An arginine projects from a helix beside an exposed strand edge, offering a binder both a positive charge and a long stem to lean against. It marks the site on our target, an adenylate/guanylate cyclase catalytic domain protein from Leptospira interrogans.

Target sequence: MIPSFWNLEIGIGINTGSVILGTVGSERRIDTTVIGDAVDLSSGLRSLTALYKSKILISHHTYLRLHRMSEIGIRMIDSVILKERDQAVDIYEVIESDPESIKEFKLKTLELLSQGILEYKSKRFDEAAKIFRQLYREEPKDFISMIYLKRCKLYSSKPPDENWDGVFRFQTK

Starting binder, a 66-residue miniprotein: MEEEEDDSDDVDDAIKLAILLYRKLKELLKEKPNPKELEIKIYFAKESDDEVVVIMIFVRGLDEER

Structure prediction before any mutation:
């Protein structure tokens, strides 16, 4: 009898920003810790890895501070406002930990994905859907395409406000 | 100060570390399965302006396909 495989999920979120080092006191506990919005955003990005089926996500705060972009496979995948936040963040995916065939697909389709996102943000949801459908059919393991397909379907039937900024807002309820 | 522009390699190094950690954790978990959930927090201090690079890692064992 062959043992079952262990299926493991590893997600990494990376953000750059100001923090406060200090002692945090509450009811009956005083801890030394690192606090601040930058830590919370990094945690939010890490949580999004499960939704996007990605391994490593970074914010634009981190992306904009990179100097060796050409040495690391990175792609822009979304603009969002996370739950219980009010500032938009652009999310980039580091693809260096993907299986080689998936990494090659993501690199090959960088411009097509960017074009789909541009159409989506321009509220041309039918055109965006064509692109995301092509991407998803070719590689279903690149799950961001399915996420955008669902959004395109939603917004085709219930268009966003005419002042919509192209940022996806995660609802608290 | 001459390094006010930022110590640019710190962020690049943090990303490279994250890539290496992903691989090493995957190797370790294959040999010695860890608890179902594990969270690791790593902070890189940037010298330019009290900023840090925050790396948050979460590992979850997915027991089976059932």
């Amino acid at each position: 009898m062959i043992p079952s495989f262990w299926n493991l999920e590893i997600g990494i979120g990376i953000n750059t920003g100001s923090v406060i080092l200090g002692t945090v006191g509450s009811e009956r506990r005083i801890d030394t810790t690192v606090i601040g919005d930058a830590v919370d955003l990094s945690s939010g990005l890490r949580s999004l890895t499960a939704l996007y089926k990605s391994k490593i996500l970074i914010s634009h705060h981190t992306y904009l501070r990179l100097h060796r972009m050409s040495e690391i496979g990175i792609r822009m995948i979304d603009s969002v406002i996370l739950k219980e936040r009010d500032q938009a963040v652009d999310i980039y995916e580091v693809i260096e930990s993907d299986p080689e065939s998936i990494k090659e697909f993501k690199l090959k389709t960088l411009e097509l994905l960017s074009q789909g996102i541009l159409e989506y943000k321009s509220k041309r949801f039918d055109e965006a859907a064509k692109i995301f459908r092509q991407l998803y059919r070719e590689e279903p393991k690149d799950f961001i395409s399915m996420i955008y397909l669902k959004r395109c379907k939603l917004y085709s039937s219930k268009p966003p406000d005419e002042n919509w900024d192209g940022v996806f807002r995660f609802q608290t309820k | 100060m001459e390094e006010e522009e930022d110590d640019s390699d710190d962020v690049d190094d943090a990303i490279k570390l994250a890539i290496l950690l992903y691989r090493k954790l995957k190797e370790l978990l294959k040999e010695k399965p860890n608890p179902k959930e594990l969270e690791i927090k790593i902070y890189f201090a940037k010298e330019s302006d009290d900023e840090v690079v925050v790396i948050m890692i979460f590992v979850r064992g997915l027991d089976e396909e059932r």

All structures and binding effects here are predicted by computation, and none is measured.

That arginine is the target's Arg46. The binder's second strand runs beside it, pairing backbone to backbone with the target from Asn7 to Gly17, while the binder's helix covers a hydrophobic patch that includes the target's Ile12, Ile72 and Val94. Each candidate carries changes to the binder and is compared with the baseline, the best design so far.

What happens with leucine in place of both Ile15 and Met56, and tyrosine in place of Phe58?

Result: Predicted binding is about the same, and the baseline stays. Leu15 trades the target's Ile14 for Leu66 within the same patch, while Leu56 and Tyr58 keep their backbone pairing and still rest against Arg46. Similar side chains seem to do similar work.

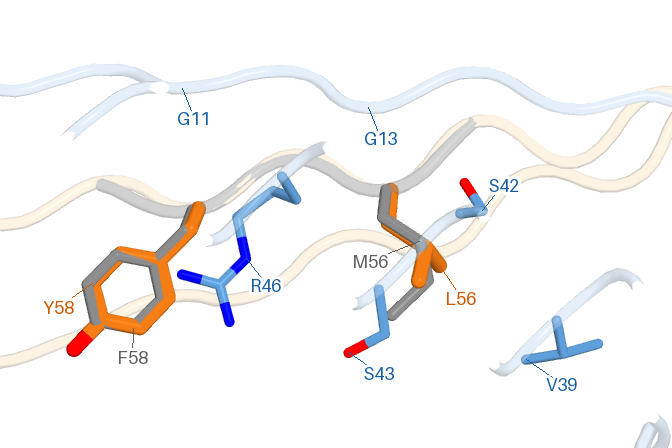
Leucine in place of Met56 and tyrosine in place of Phe58 near the target's Ser42, Ser43 and Arg46, with old side chains gray, new ones orange and target residues blue. Dashes in these pictures mark polar contacts in a single prediction; some don't hold up in repeat predictions, and the text doesn't count them.

How about asparagine in place of Leu29 and alanine in place of Ile55?

Result: Predicted affinity decreases sharply. Ile55 lies against the target's Ile14, which alanine scarcely reaches. Asn29 still meets the target's Leu8, but brings a polar amide to a greasy partner. Either loss of hydrophobic surface could be responsible.

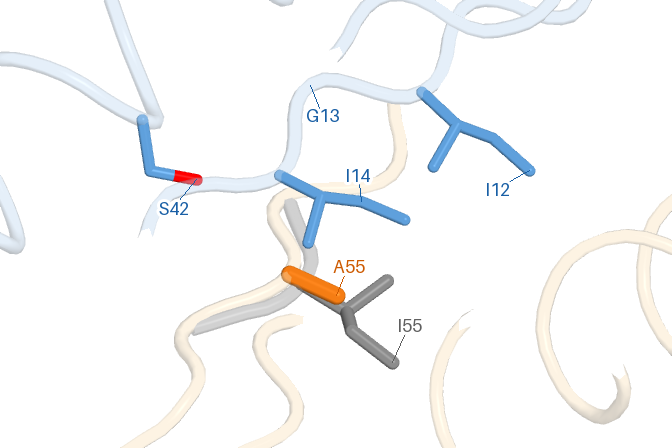
Alanine in place of Ile55, with the target's Ile12, Gly13 and Ile14.

Suppose we put glutamine in place of Asp9, methionine in place of Ile19 and histidine in place of Arg60?

Result: Binding is predicted to be much weaker. The salt bridges from binder position 9 to the target's Arg68 and from position 60 to its Glu9 disappear, while Met19 keeps the contacts with its Val94 and Glu96. Lost charge pairing may contribute, but the three effects cannot be separated.

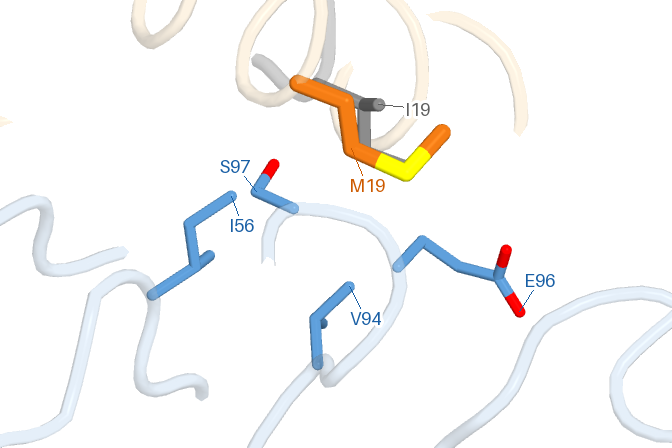
Methionine in place of Ile19, beside the target's Val94 and Glu96.

What follows from proline in place of Glu39 and tyrosine in place of Arg60?

Result: Predicted affinity holds roughly level, so the baseline stands. Salt bridges to the target's Arg46 and Glu9 go, but Tyr60 settles against its Glu9, Ile10 and Ala50, and the binder's Lys26 now pairs with Glu9. The new contacts may offset the losses.

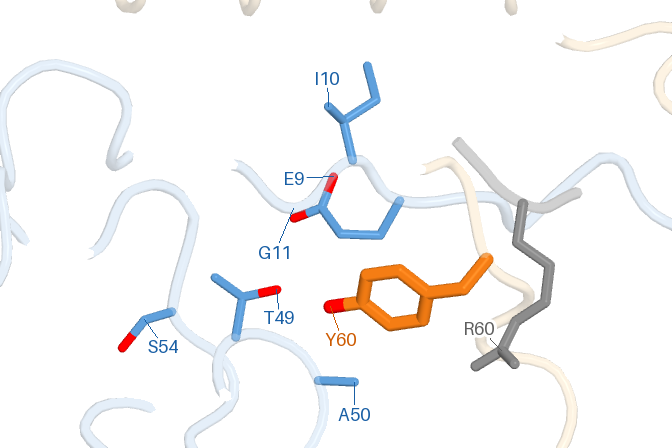
Tyrosine in place of Arg60, near the target's Glu9, Ile10 and Ala50.

What does the helix make of valine in place of Ile15 and alanine in place of Leu25?

Result: Predicted binding is weaker. Val15 reaches the target's Leu66 and Ile72 but no longer its Ile14 or Val94, so it may fill the patch less well. Position 25 only grazes the target either way, although shrinking it could loosen the binder's own fold.

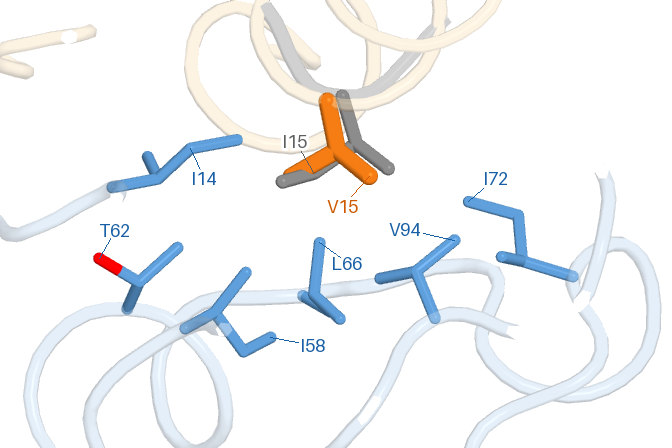
Valine in place of Ile15, among the target's Ile14, Leu66, Ile72 and Val94.

And glutamine in place of Asp12, methionine in place of Ile15 and glutamate in place of Ala18?

Result: Predicted affinity decreases greatly, and no reliable arrangement of the complex emerges. In the baseline, Asp12 hydrogen-bonds to the backbone of the target's His67 and Arg68, and Ala18 sits against its Ile12. Disturbing those bonds or forcing a charge against isoleucine could be costly, but there are no new contacts to consult.

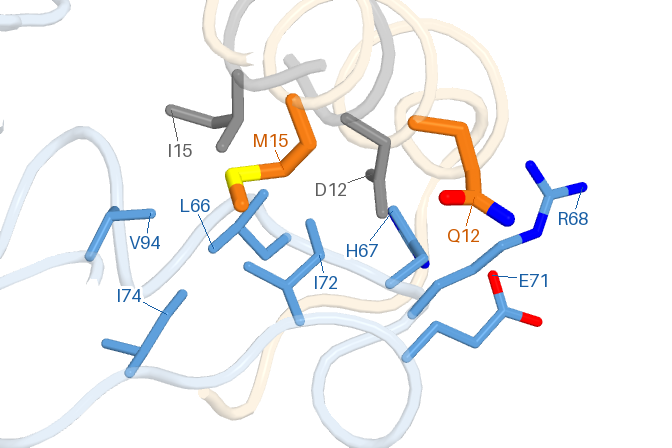
Methionine in place of Ile15 and glutamine in place of Asp12, laid onto the baseline's pose near the target's Leu66, His67, Arg68 and Ile72.

What about threonine in place of Val52, glutamate in place of Met56 and aspartate in place of Arg60?

Result: This candidate's predicted binding is weaker. Thr52 keeps valine's contacts. Glu56 hydrogen-bonds to the target's Ser43 and forms a salt bridge with Arg46, but the binder's Glu39 loses its own bridge to that arginine. Asp60 puts an acid near the target's Glu9. One charge pair is merely exchanged for another, it seems, and a repulsion may be added.

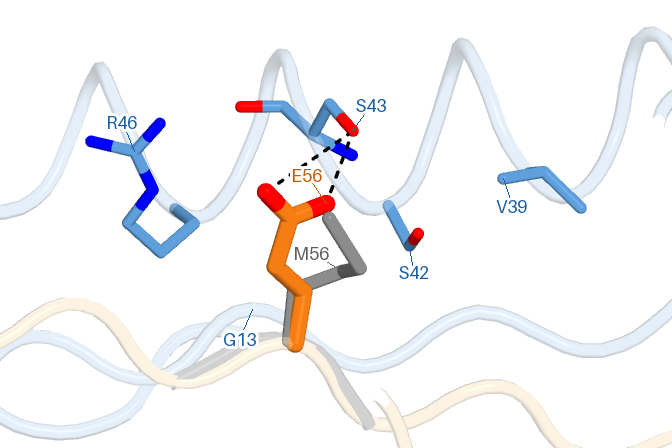
Glutamate in place of Met56, by the target's Ser42, Ser43 and Arg46.

How do the loops respond to asparagine in place of Glu51 and aspartate in place of Glu65?

Result: There is no appreciable shift in predicted affinity, and neither change is kept. Asn51 gives up the salt bridge to the target's Arg65 yet still touches it and Gly17, which suggests the bridge is dispensable. Binder position 65 has almost no contact to lose.

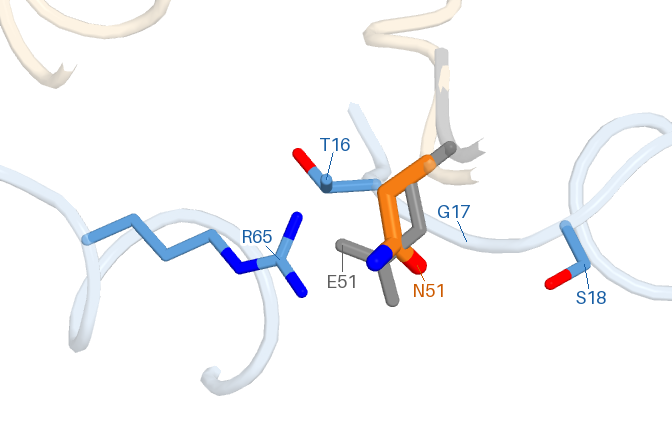
Asparagine in place of Glu51, near the target's Gly17 and Arg65.

What comes of glutamate in place of Ile15, lysine in place of Leu62 and asparagine in place of Glu64?

Result: Far weaker binding is predicted, with no dependable placement of the binder. Glu15 would bury a charge among the target's Ile14, Ile72 and Val94, a plausible cause. The binder also loses leucine where it meets the target's Asn7 and Glu9, whereas its Glu64 has no lasting contact to surrender.

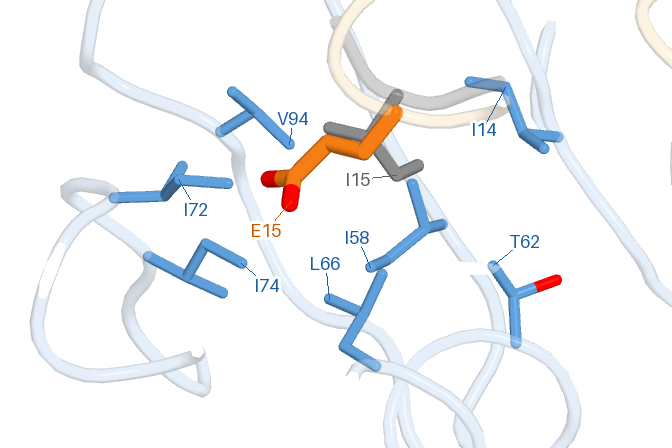
Glutamate in place of Ile15, with the target's Ile14, Leu66, Ile72 and Val94.

Where does isoleucine in place of Leu25, with alanine in place of Leu62, leave us?

Result: Predicted affinity decreases. Ile25 makes firmer contact with the target's Ile10, but Ala62 loses both the packing against its Asn7 and Glu9 and the backbone bond to Asn7. The end of the paired strand may be fraying.

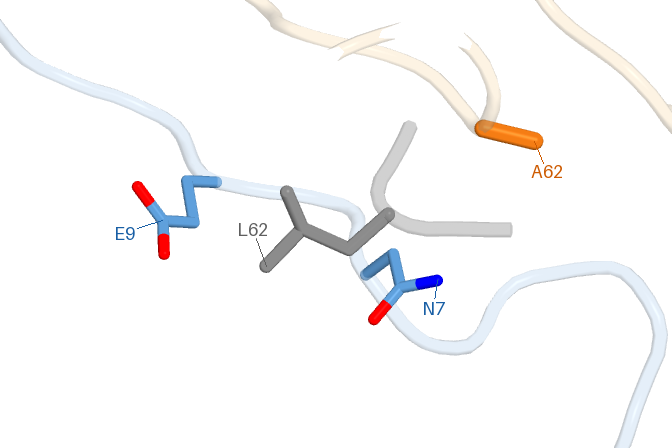
Alanine in place of Leu62, beside the target's Asn7 and Glu9.

What about lysine in place of Glu51 and asparagine in place of Met56?

Result: Predicted binding is stronger, and both changes enter the baseline. Asn56 preserves the backbone pairing with the target's Gly13 and the fit against Ser42, Ser43 and Arg46, while adding a hydrogen bond to Arg46. A small amide plausibly suits this polar spot, and the binder's Glu39 keeps its bridge. Lys51 cannot pair with the target's Arg65, but the binder's Asp49 takes over. Neither change can claim the gain alone.

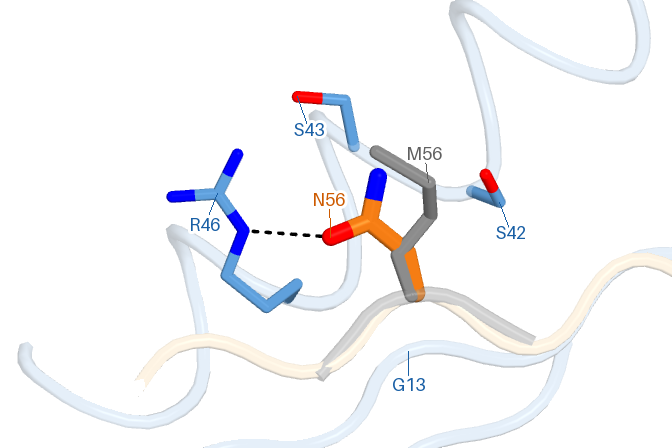
Asparagine in place of Met56, with the target's Gly13, Ser42, Ser43 and Arg46.

What is the effect of proline in place of Ser8 and arginine in place of Asp63?

Result: Predicted binding is essentially unaltered, as is the baseline. Pro8 stays against the target's His67 without serine's hydrogen bond, so that bond appears optional. Binder position 63 just brushes the target's Asn7 with either charge.

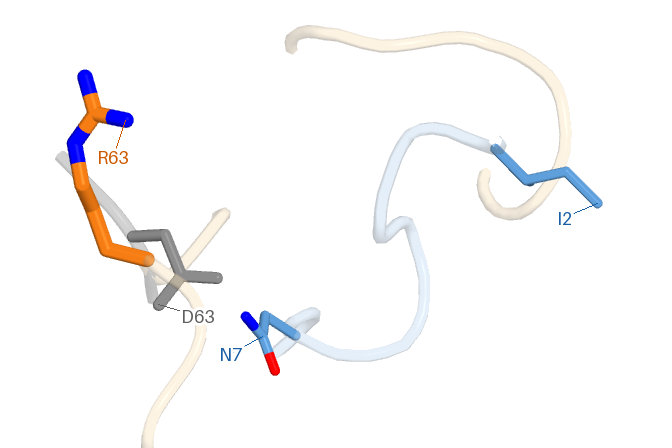
Arginine in place of Asp63, near the target's Ile2 and Asn7.

And methionine in place of Ser8, with proline in place of Glu39?

Result: A large decrease in affinity is predicted. Met8 touches the target's His67 without a hydrogen bond, Pro39 drops the bridge to Arg46, and the binder's Ala18 leaves the target's Ile12. Earlier candidates tolerate both the missing bond and Pro39, so those losses do not readily explain a fall this large.

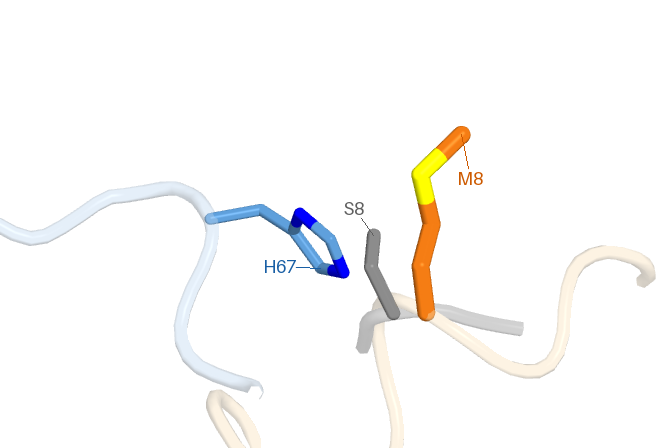
Methionine in place of Ser8, next to the target's His67.

Suppose we put asparagine in place of Ser8, leucine in place of Tyr22 and valine in place of Ile57?

Result: Predicted affinity stays about where it is, and nothing carries forward. Asn8 rests on the target's Arg65 and His67. Leu22 lets go of the target's Ile12 and Ser97 but holds Ile10 and Lys55, while Val57 still covers Ile12. Apparently enough hydrophobic contact survives.

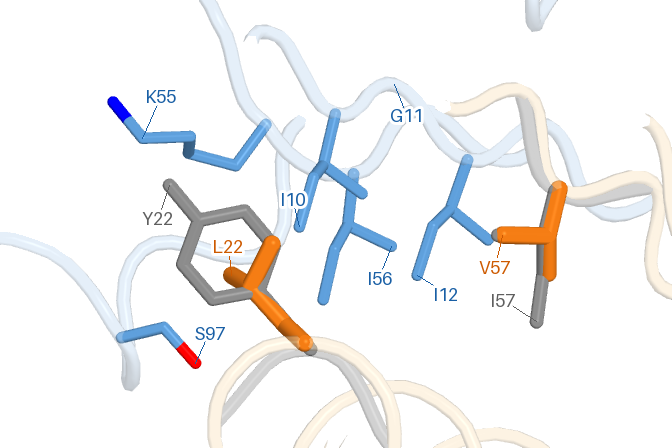
Leucine in place of Tyr22 and valine in place of Ile57, near the target's Ile10, Ile12 and Lys55.

How about arginine in place of Tyr22, methionine in place of Leu29 and valine in place of Leu62?

Result: Predicted binding is comparable, so we keep the baseline. Arg22 lies along the target's Ile10 and Ile12 and hydrogen-bonds to the Ile10 backbone, perhaps offsetting its nearness to the target's positive Lys55. Met29 still meets the target's Leu8, and Val62, unlike alanine, maintains the pairing with Asn7.

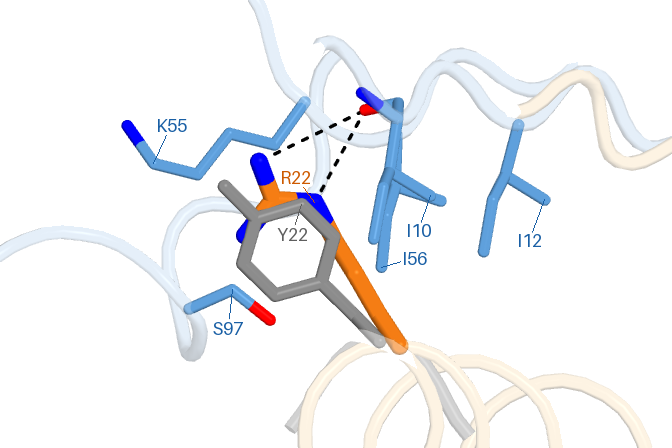
Arginine in place of Tyr22, by the target's Ile10, Ile12 and Lys55.

What happens with methionine in place of Leu29 and glycine in place of Lys30?

Result: Here predicted affinity decreases. Met29 again touches the target's Leu8, and binder position 30 hardly reaches the target before or after. Since Met29 is tolerated in the previous candidate, suspicion falls on glycine, which tends to destabilize helices.

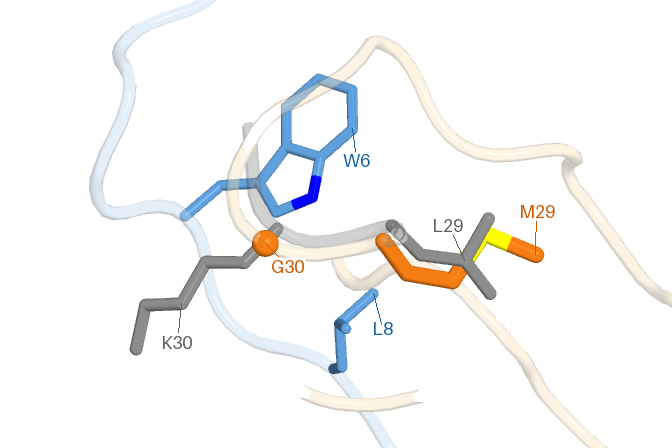
Glycine in place of Lys30 and methionine in place of Leu29, near the target's Trp6 and Leu8.

What follows from glutamate in place of Asp7, glycine in place of Asn34 and leucine in place of Arg60?

Result: Predicted affinity increases, and all three changes join the baseline. Binder loop positions 7 and 34 make no sustained target contact in either form. Leu60 keeps the backbone bond to the target's Glu9 but loses the salt bridge. The contacts do not explain the gain, which might arise within the binder's own fold.

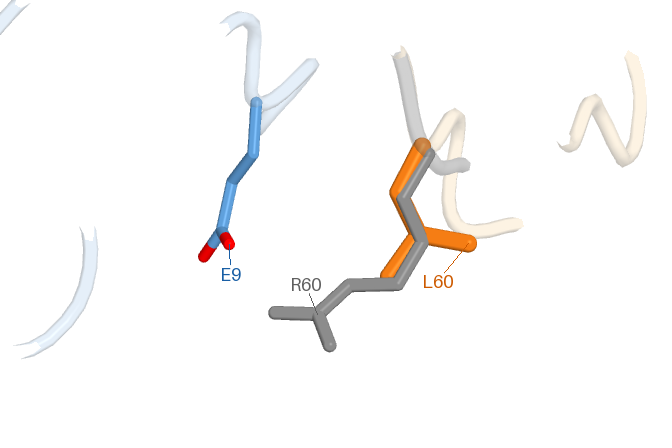
Leucine in place of Arg60, beside the target's Glu9.

What about phenylalanine in place of Glu2, methionine in place of Lys16 and isoleucine in place of Leu29?

Result: Weaker binding is predicted. Met16 escapes the like charge of the target's Arg68 and touches Ile72, but forfeits lysine's salt bridge to Glu71. Ile29 shifts from the target's Leu8 to Ile10, and Phe2 finds no stable partner. The lost bridge or the shifted packing could account for the decline.

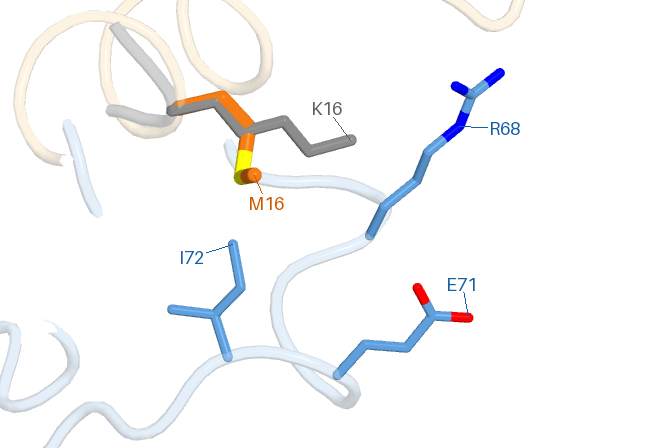
Methionine in place of Lys16, among the target's Arg68, Glu71 and Ile72.

And alanine in place of Leu29, with glutamine in place of Asn56?

Result: Predicted binding is much weaker. Gln56, longer by one carbon, hydrogen-bonds to the target's Ser42 and loses touch with Arg46, as does the binder's Glu39. Ala29 still meets the target's Leu8, with less surface. Releasing Arg46 is a plausible cause, though the smaller residue at 29 may share the blame.

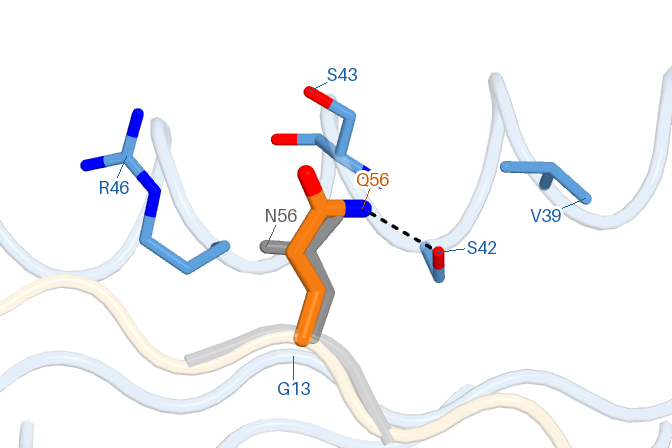
Glutamine in place of Asn56, with the target's Ser42, Ser43 and Arg46.

The best design overall is therefore the standing baseline, with glutamate in place of Asp7, glycine in place of Asn34, lysine in place of Glu51, asparagine in place of Met56 and leucine in place of Arg60. Its interface is confidently modelled, and its predicted binding is stronger than that of the starting binder.

Final sequence: MEEEEDESDDVDDAIKLAILLYRKLKELLKEKPGPKELEIKIYFAKESDDKVVVINIFVLGLDEER

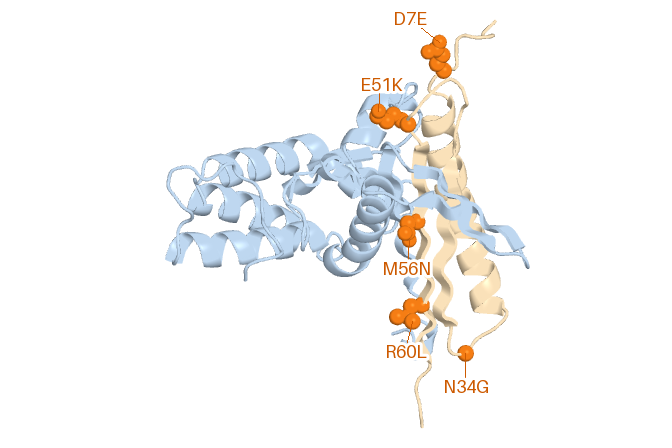
The whole final complex, with the target pale blue, the binder pale orange and the side chains that differ from the start as orange spheres.

What, then, does this target want? The predictions favor a binder strand, positions 52 to 60, paired along the target's exposed edge, with hydrophobic side chains at 55 and 57 covering the target's Ile14 and Ile12. At the target's Arg46 they favor asparagine at binder position 56, flanked by an aromatic ring at 58 and glutamate at 39. On the binder's helix they favor isoleucine or leucine at 15, the original Ala18 and Ile19 on the hydrophobic patch, and leucine or methionine at 29. The best design also keeps Asp12 on the target's loop backbone and Lys16 by the target's Glu71. Binder position 22 accepts several sizeable side chains, and salt bridges from 51 and 60 appear unnecessary.

Because the changes come in groups, the warnings are inferences. The predictions argue against charge at binder positions 15 or 18, against shrinking 15, 29, 55 or 62 too far, against glycine at 30 in the helix, and against glutamate or glutamine at 56, where the binder's hold on the target's Arg46 is easily rearranged.